The target is a Tox-MPTase4 domain-containing protein from Chryseobacterium sp. FH2, and the sequence used may represent just one of its domains. Its site is largely helical and mixes aliphatic, aromatic and charged side chains.

Target sequence: MFLRDDATELTIQHEMWHIDDFKKLGFTEYHNTPNWQLEELVWERVWKQKHRWTQEEILESYKYYLTECRKQGGIPKLVEELEKTIK

The starting design is a 93-residue helical minibinder: MSLEEEFARAISELAKAIKGGSSRKTLRRAFKKVVKVAIKLFKKYGLDVRLLKKLVKKYSNASTASRFVAFLEQLLRLFSRAMKAKKAAKASS

Predicted starting complex, target first:
Amino acid sequence: MFLRDDATELTIQHEMWHIDDFKKLGFTEYHNTPNWQLEELVWERVWKQKHRWTQEEILESYKYYLTECRKQGGIPKLVEELEKTIK
Amino acid sequence: MSLEEEFARAISELAKAIKGGSSRKTLRRAFKKVVKVAIKLFKKYGLDVRLLKKLVKKYSNASTASRFVAFLEQLLRLFSRAMKAKKAAKASS
């Protein structure tokens, strides 16, 4: 299941964090930032607040982040605990 | 204030209305302002306004916070993709 399900609270929060980053970085810097790095900023927040989310939600968010890194040649910050789960 | 700053402010106003649980009328007013500024921005940067209008039509009847959040994310992605495509086409010509 992908993070494109509009019904979940994490899905909404994910997009609001992108908007927060847009406000912080400003127009020029945001559009010049590789998408995988923007997704990394959001992933770091999900992980920092992992007590708010189910394990399934965390895992889906992590997999999405890894996918975006792969698409753009980014180097993901791996979480060993989660890697053991998805192996 | 620059058009870029006006765009950032319009997005911020819609985002604040979403976070604050604002009325449908308030949300739709903020949405329309984002659209108006986004059209000007696409024209300023020579980007394909038809792509933007298609996105706006997809969300034209939006009434829930999740729909407006999705709109904002897709708008930001569309602009970034369009700018990158224009830059790549320029470099290859």

All structures and binding effects described here are computed, not measured. Each step changes the binder and is compared with the baseline, the best design up to that point.

The first variant, Ala70Leu with Phe79Met, is built from the starting design and is predicted to be the stronger binder. Both positions lie in helix 4. Leu70 grazes target Arg4 and Ala7, where alanine made no steady contact, while flexible Met79 lies against target Phe27 and His31, as phenylalanine did. Either change could be responsible, and both are carried forward.

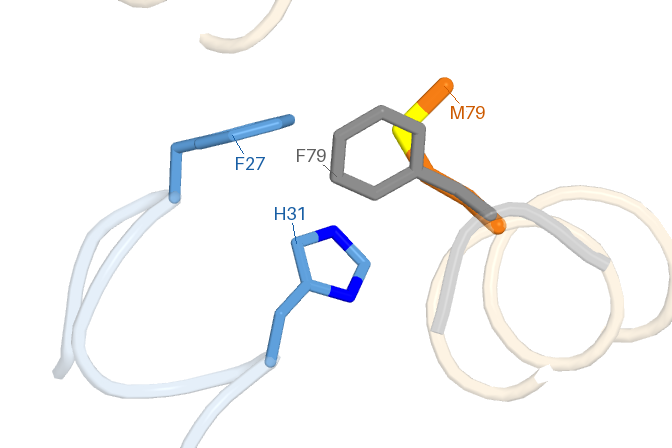
Phe79Met beside target Phe27 and His31, with the old side chain gray, the new one orange and target residues blue. Throughout, dashed lines are the polar contacts of just the one model drawn; only those that persist from model to model count as bonds in the text.

Within helix 4, Val69Ala with Met83Tyr decreases predicted affinity. Val69 rests on target Ile12, Glu15 and Met16, whereas alanine only skims this area. Tyr83 reaches target Phe27 and His31, but several helix 1 contacts with the target's phenylalanines lapse. Lost bulk at 69 may outweigh the new aromatic contact, and the baseline stands.

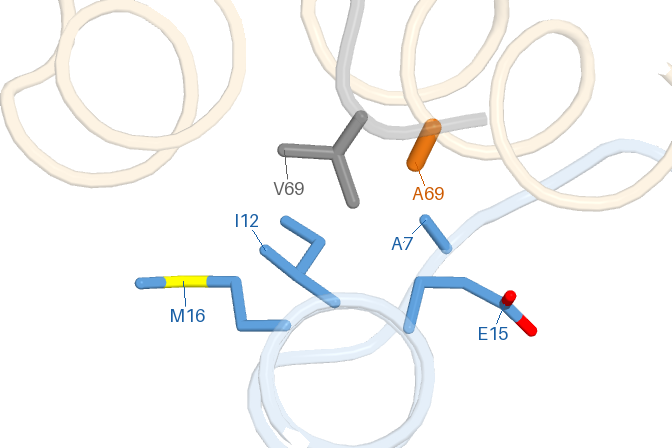
Val69Ala with target Ala7, Ile12, Glu15 and Met16.

Against the baseline, Leu41Trp, Arg77Trp and Ser80Leu return a far worse prediction and are discarded. In the baseline, Leu41 of helix 2 touches target Phe27, Arg77 pairs with target Glu39, and Ser80 hydrogen-bonds to target His31. The variant cannot be placed reliably on the target, so crowding by the larger side chains is only a possible explanation.

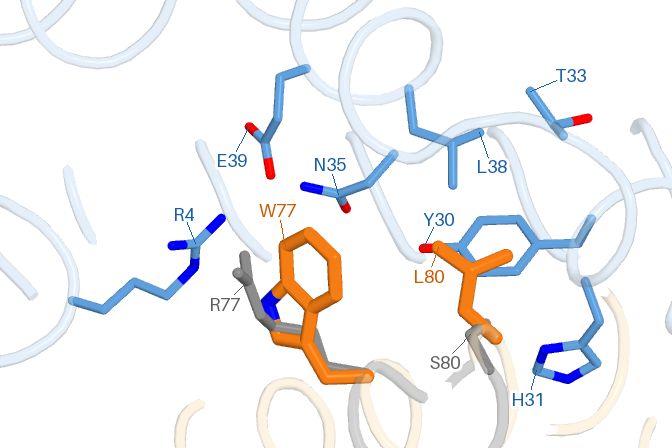
Arg77Trp and Ser80Leu laid onto the earlier design's pose, near target Tyr30, His31, Asn35 and Glu39.

Should Ile18Thr and Leu70Ala be made, recognition of the target is expected to deteriorate, so neither is kept. Binder position 18, in helix 1, brushes target Met16 in both forms. Ala70 touches target Leu3 in place of Arg4 and Ala7, and binder Ser12 leaves target Lys23. Both changes remove hydrophobic bulk, but these modest shifts do not identify a cause.

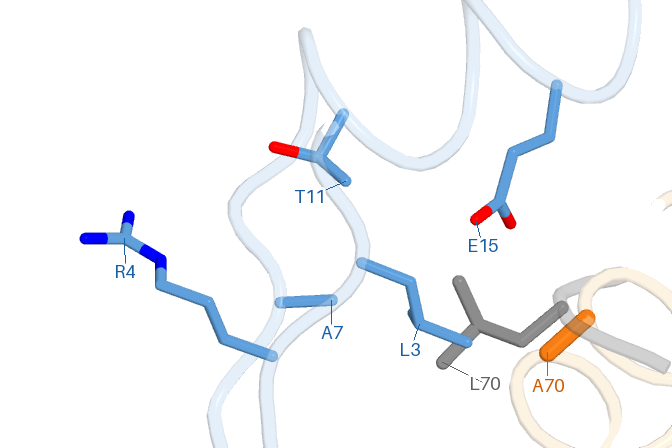
Leu70Ala with target Leu3, Arg4 and Ala7.

Leu41Val, Leu47Pro and Met83Tyr together give tighter computed binding and form the new baseline. Val41 still meets target Phe27, and loop position 47 stays off the target. Where methionine had no stable partner, Tyr83 lies against target Phe27, His31 and Asn32 and hydrogen-bonds to Asn32, although Ser80 loses its bond to target His31. A ring with a hydroxyl plausibly suits this aromatic and polar patch, which would point to Val69Ala as the liability in the second step.

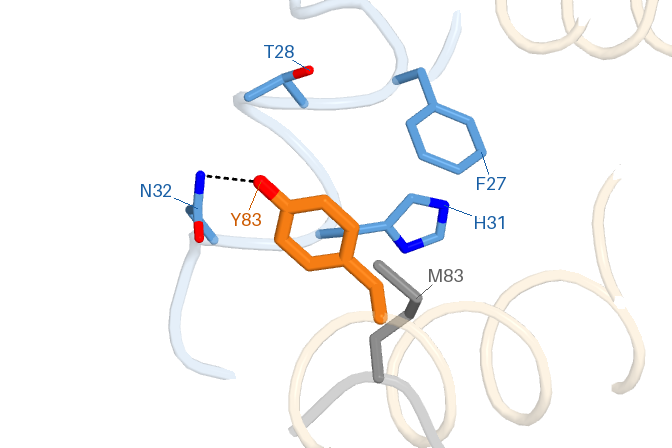
Met83Tyr with target Phe27, Thr28, His31 and Asn32.

Following Glu73Gly and Ser92Ala, the target is predicted to be bound far better than by the baseline, and both changes are adopted. Glu73, in helix 4, held its negative charge against target Glu15. Glycine removes that charge, and binder Arg77 gains a salt bridge to Glu15. Since position 92 makes no lasting contact in either form, relief of repulsion is the likely explanation.

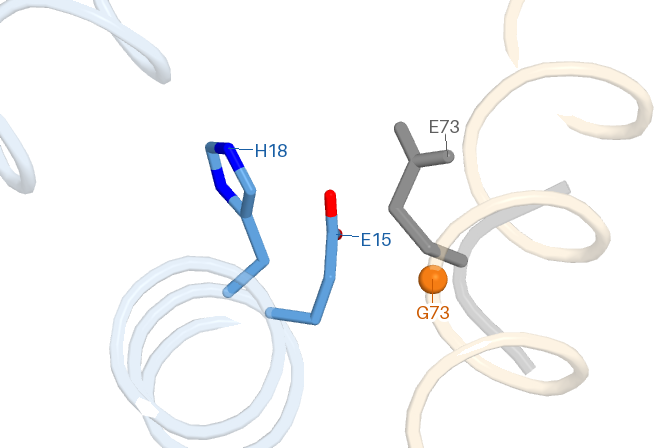
Glu73Gly with target Glu15 and His18.

The Leu76Val and Tyr83Phe variant is modelled as a much weaker binder than the baseline and is dropped. Valine retains target Phe22 and Tyr30 but no longer reaches Ile19. Phe83 lacks the hydroxyl that bonded to target Asn32, and holds only His31. New contacts from binder Arg77, Ser80 and Lys84 apparently fail to offset these losses along helix 4.

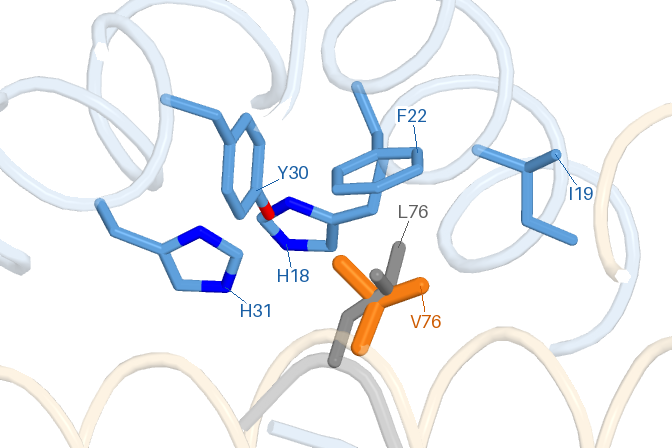
Leu76Val with target Ile19, Phe22 and Tyr30.

Tyr45Gln with Leu72Met leaves predicted affinity essentially unaltered, and the baseline is retained. Gln45, in helix 2, has a looser hold on target Phe27 than tyrosine, while Met72 covers target Ile19 as leucine did. Unless the effects cancel, the ring at 45 is dispensable and a similar hydrophobic chain serves at 72.

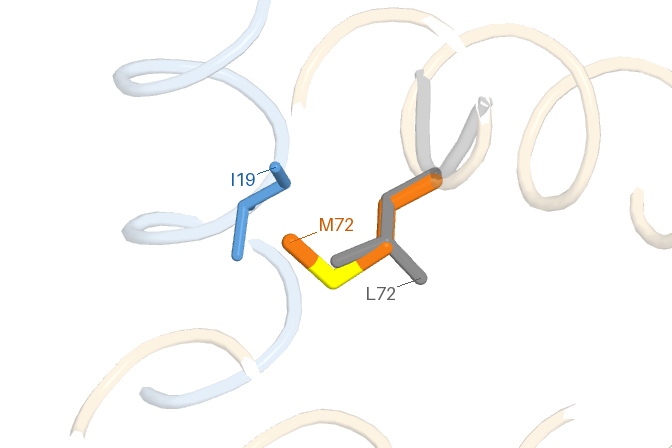
Leu72Met against target Ile19.

Compared with the baseline, Glu4Phe with Ile11Leu fares far worse in prediction and is rejected. These helix 1 positions keep their respective target partners, Phe27 and Phe22. However, binder Val41 and Tyr45 lose Phe27, and Tyr83 loses its hydrogen bond to target Asn32. The new shapes may displace their neighbors.

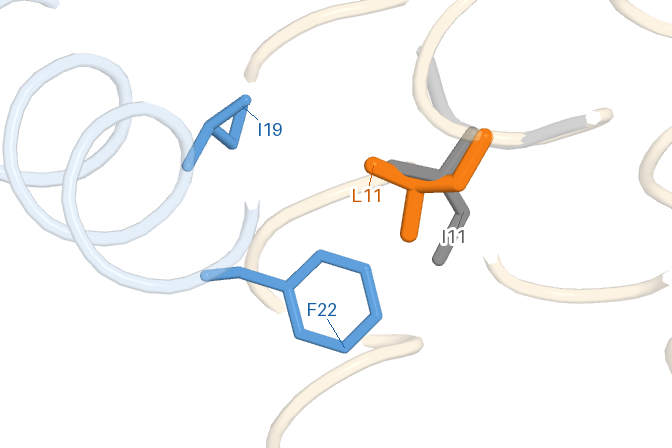
Ile11Leu with target Ile19 and Phe22.

If Arg77Tyr and Lys84Asn are introduced, recognition is expected to continue about unaltered, and the baseline stays. Tyr77 trades salt bridges with target Glu15 and Glu39 for contact with Met1. Asn84 keeps the hydrogen bond to the target backbone at His31 but not at Thr33. The salt bridges thus appear replaceable.

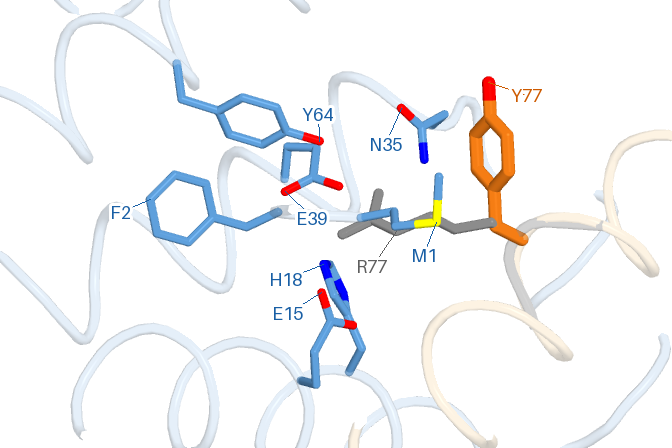
Arg77Tyr with target Met1, Glu15 and Glu39.

Computed binding for Met79Gln with Lys84Met is much weaker, so the pair is set aside. Gln79 still meets target Phe27 and His31, but brings a polar amide to their rings. Met84 cannot donate lysine's hydrogen bonds to the target backbone, and the bonds from binder Ser80 and Tyr83 also disappear. This polar network may matter, though neither change is tested alone.

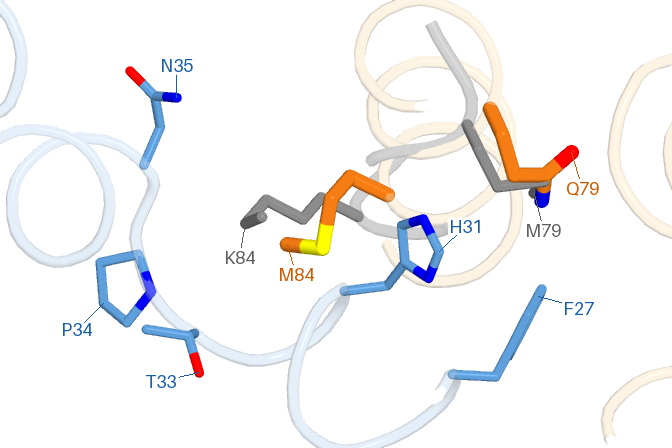
Met79Gln and Lys84Met with target Phe27, His31 and Thr33.

After Gln74Glu and Leu76Tyr, the target is predicted to be held far worse, and the baseline remains. Glu74 loses a faint contact with target Met1 and adds negative charge near an acidic region. Tyr76 meets target His18 and Ile19 but gives up Phe22 and Tyr30. Taken with the valine variant, this suggests that leucine's size fits position 76.

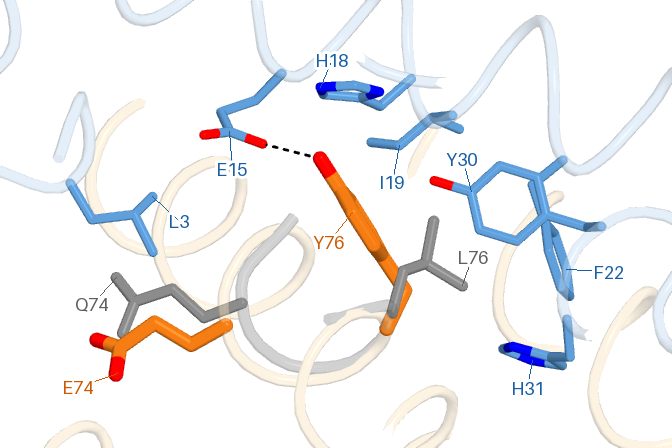
Leu76Tyr and Gln74Glu with target His18, Ile19, Phe22 and Tyr30.

A variant carrying Tyr45Glu, Lys58Leu and Val69Leu is predicted to be much the weaker binder and is not kept. Glu45 abandons target Phe27, and position 58, in helix 3, remains away from the interface. Leu69 adds target Ile19 to valine's contacts, but binder Leu70 loses target Ile12 and hydrogen bonds rearrange around target His31. Charge at 45 or extra bulk at 69 could be the cause.

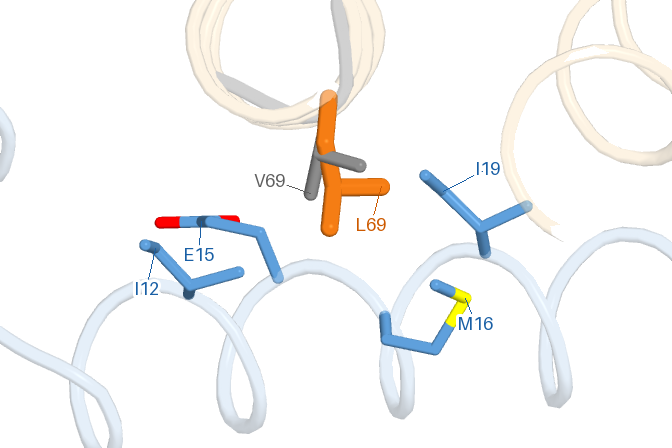
Val69Leu with target Ile12, Glu15, Met16 and Ile19.

Tyr45Trp with Gly73Lys sharply decreases modelled affinity and is likewise discarded. Trp45 keeps target Phe27. Lys73 lies against target Glu15 without forming a salt bridge, while binder Ser66 and Leu70 lose target Ile12 and Leu76 loses target Tyr30. A long side chain at 73 may hinder the approach of helix 4 even when its charge is complementary.

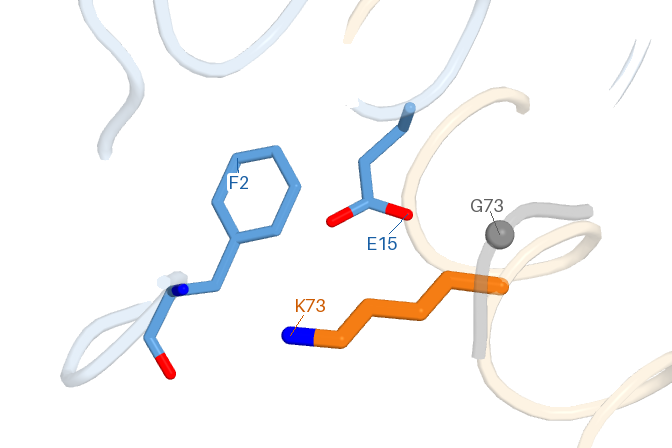
Gly73Lys with target Phe2 and Glu15.

Set against the baseline, Phe7Leu, Ala8Lys and Arg77Lys give an equivalent prediction and do not replace it. In helix 1, Leu7 keeps target Phe27 but loses Phe22, while Lys8 retains Phe22 and adds a hydrogen bond to the target backbone at Lys23. Lys77 forms neither of arginine's salt bridges, again suggesting that they are not essential.

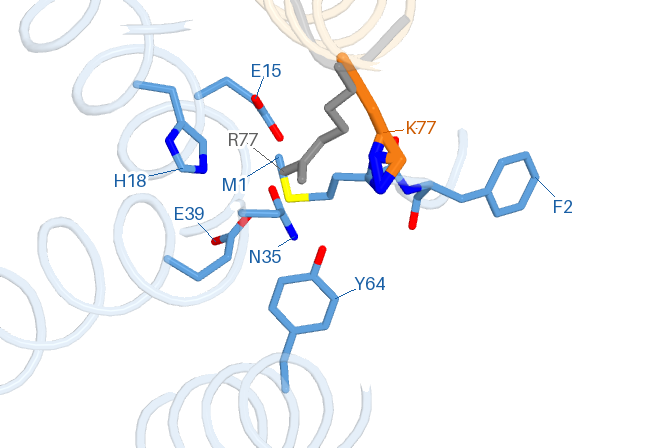
Arg77Lys with target Glu15, Glu39 and Tyr64.

Should Lys19Trp and Ser80His be made, predicted recognition stays about the same, as does the baseline. Trp19, in helix 1, exchanges a salt bridge with target Asp20 and repulsion from Lys23 for contact with Ile19. His80 nestles against target Tyr30, His31 and Asn35 and bonds to the backbone of Thr33, which binder Lys84 releases. Gains and losses may balance, and position 80 evidently has room for a polar ring.

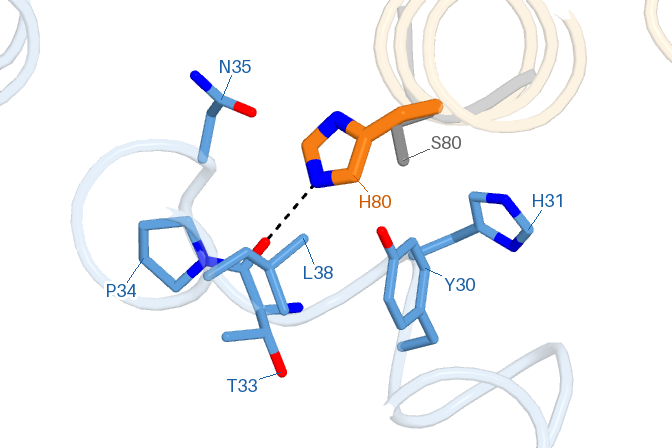
Ser80His with target Tyr30, His31, Thr33 and Asn35.

For Glu4Pro with Ile11Trp, computed binding is far weaker, and neither change is kept. Pro4 still touches target Phe27, and Trp11 reaches target Ile19 as well as Phe22. Binder Leu76, however, loses Ile19, and Tyr83 parts from target Asn32. Tryptophan may compete with Leu76 for space, or proline may disturb helix 1.

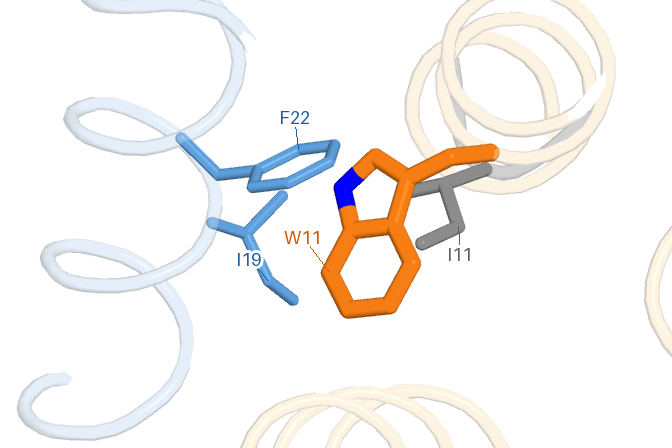
Ile11Trp with target Ile19 and Phe22.

The best design overall comes from the sixth step and is predicted to bind far better than the start, with a confidently modelled interface. It carries Leu41Val, Leu47Pro, Ala70Leu, Glu73Gly, Phe79Met, Met83Tyr and Ser92Ala.

Final sequence: MSLEEEFARAISELAKAIKGGSSRKTLRRAFKKVVKVAIKVFKKYGPDVRLLKKLVKKYSNASTASRFVLFLGQLLRLMSRAYKAKKAAKAAS

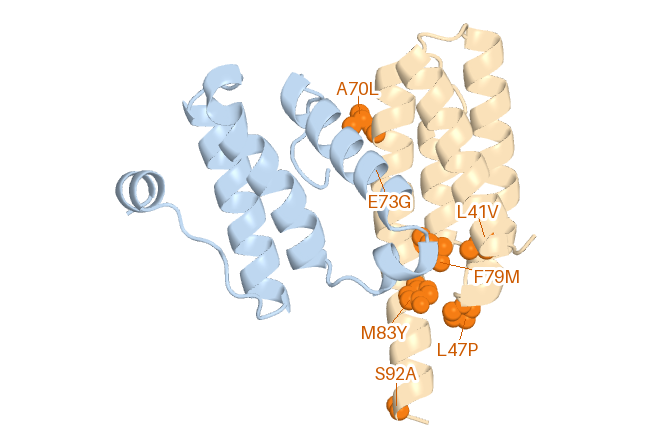
The final complex, with the target pale blue, the binder pale orange and side chains that differ from the start as orange spheres.

The predictions favor a binder whose helix 4 covers target Ile12, Met16, Ile19, Phe22 and Tyr30 with moderately sized hydrophobic side chains: valine at 69, leucine at 70 and 76, and leucine or methionine at 72. Helices 1 and 2 help enclose target Phe22 and Phe27, with isoleucine favored at binder position 11. Around target His31 and Asn32, the preferred set is methionine at 79, tyrosine at 83 and a hydrogen-bond donor at 84. Opposite target Glu15, glycine is favored at 73, while 77 tolerates arginine, lysine or tyrosine.

The predictions disfavor an acidic or long side chain at 73, resizing at 69 or 76, and loss of hydrogen bonding at 83 or 84. Because every step combines changes, these preferences for individual positions remain inferences.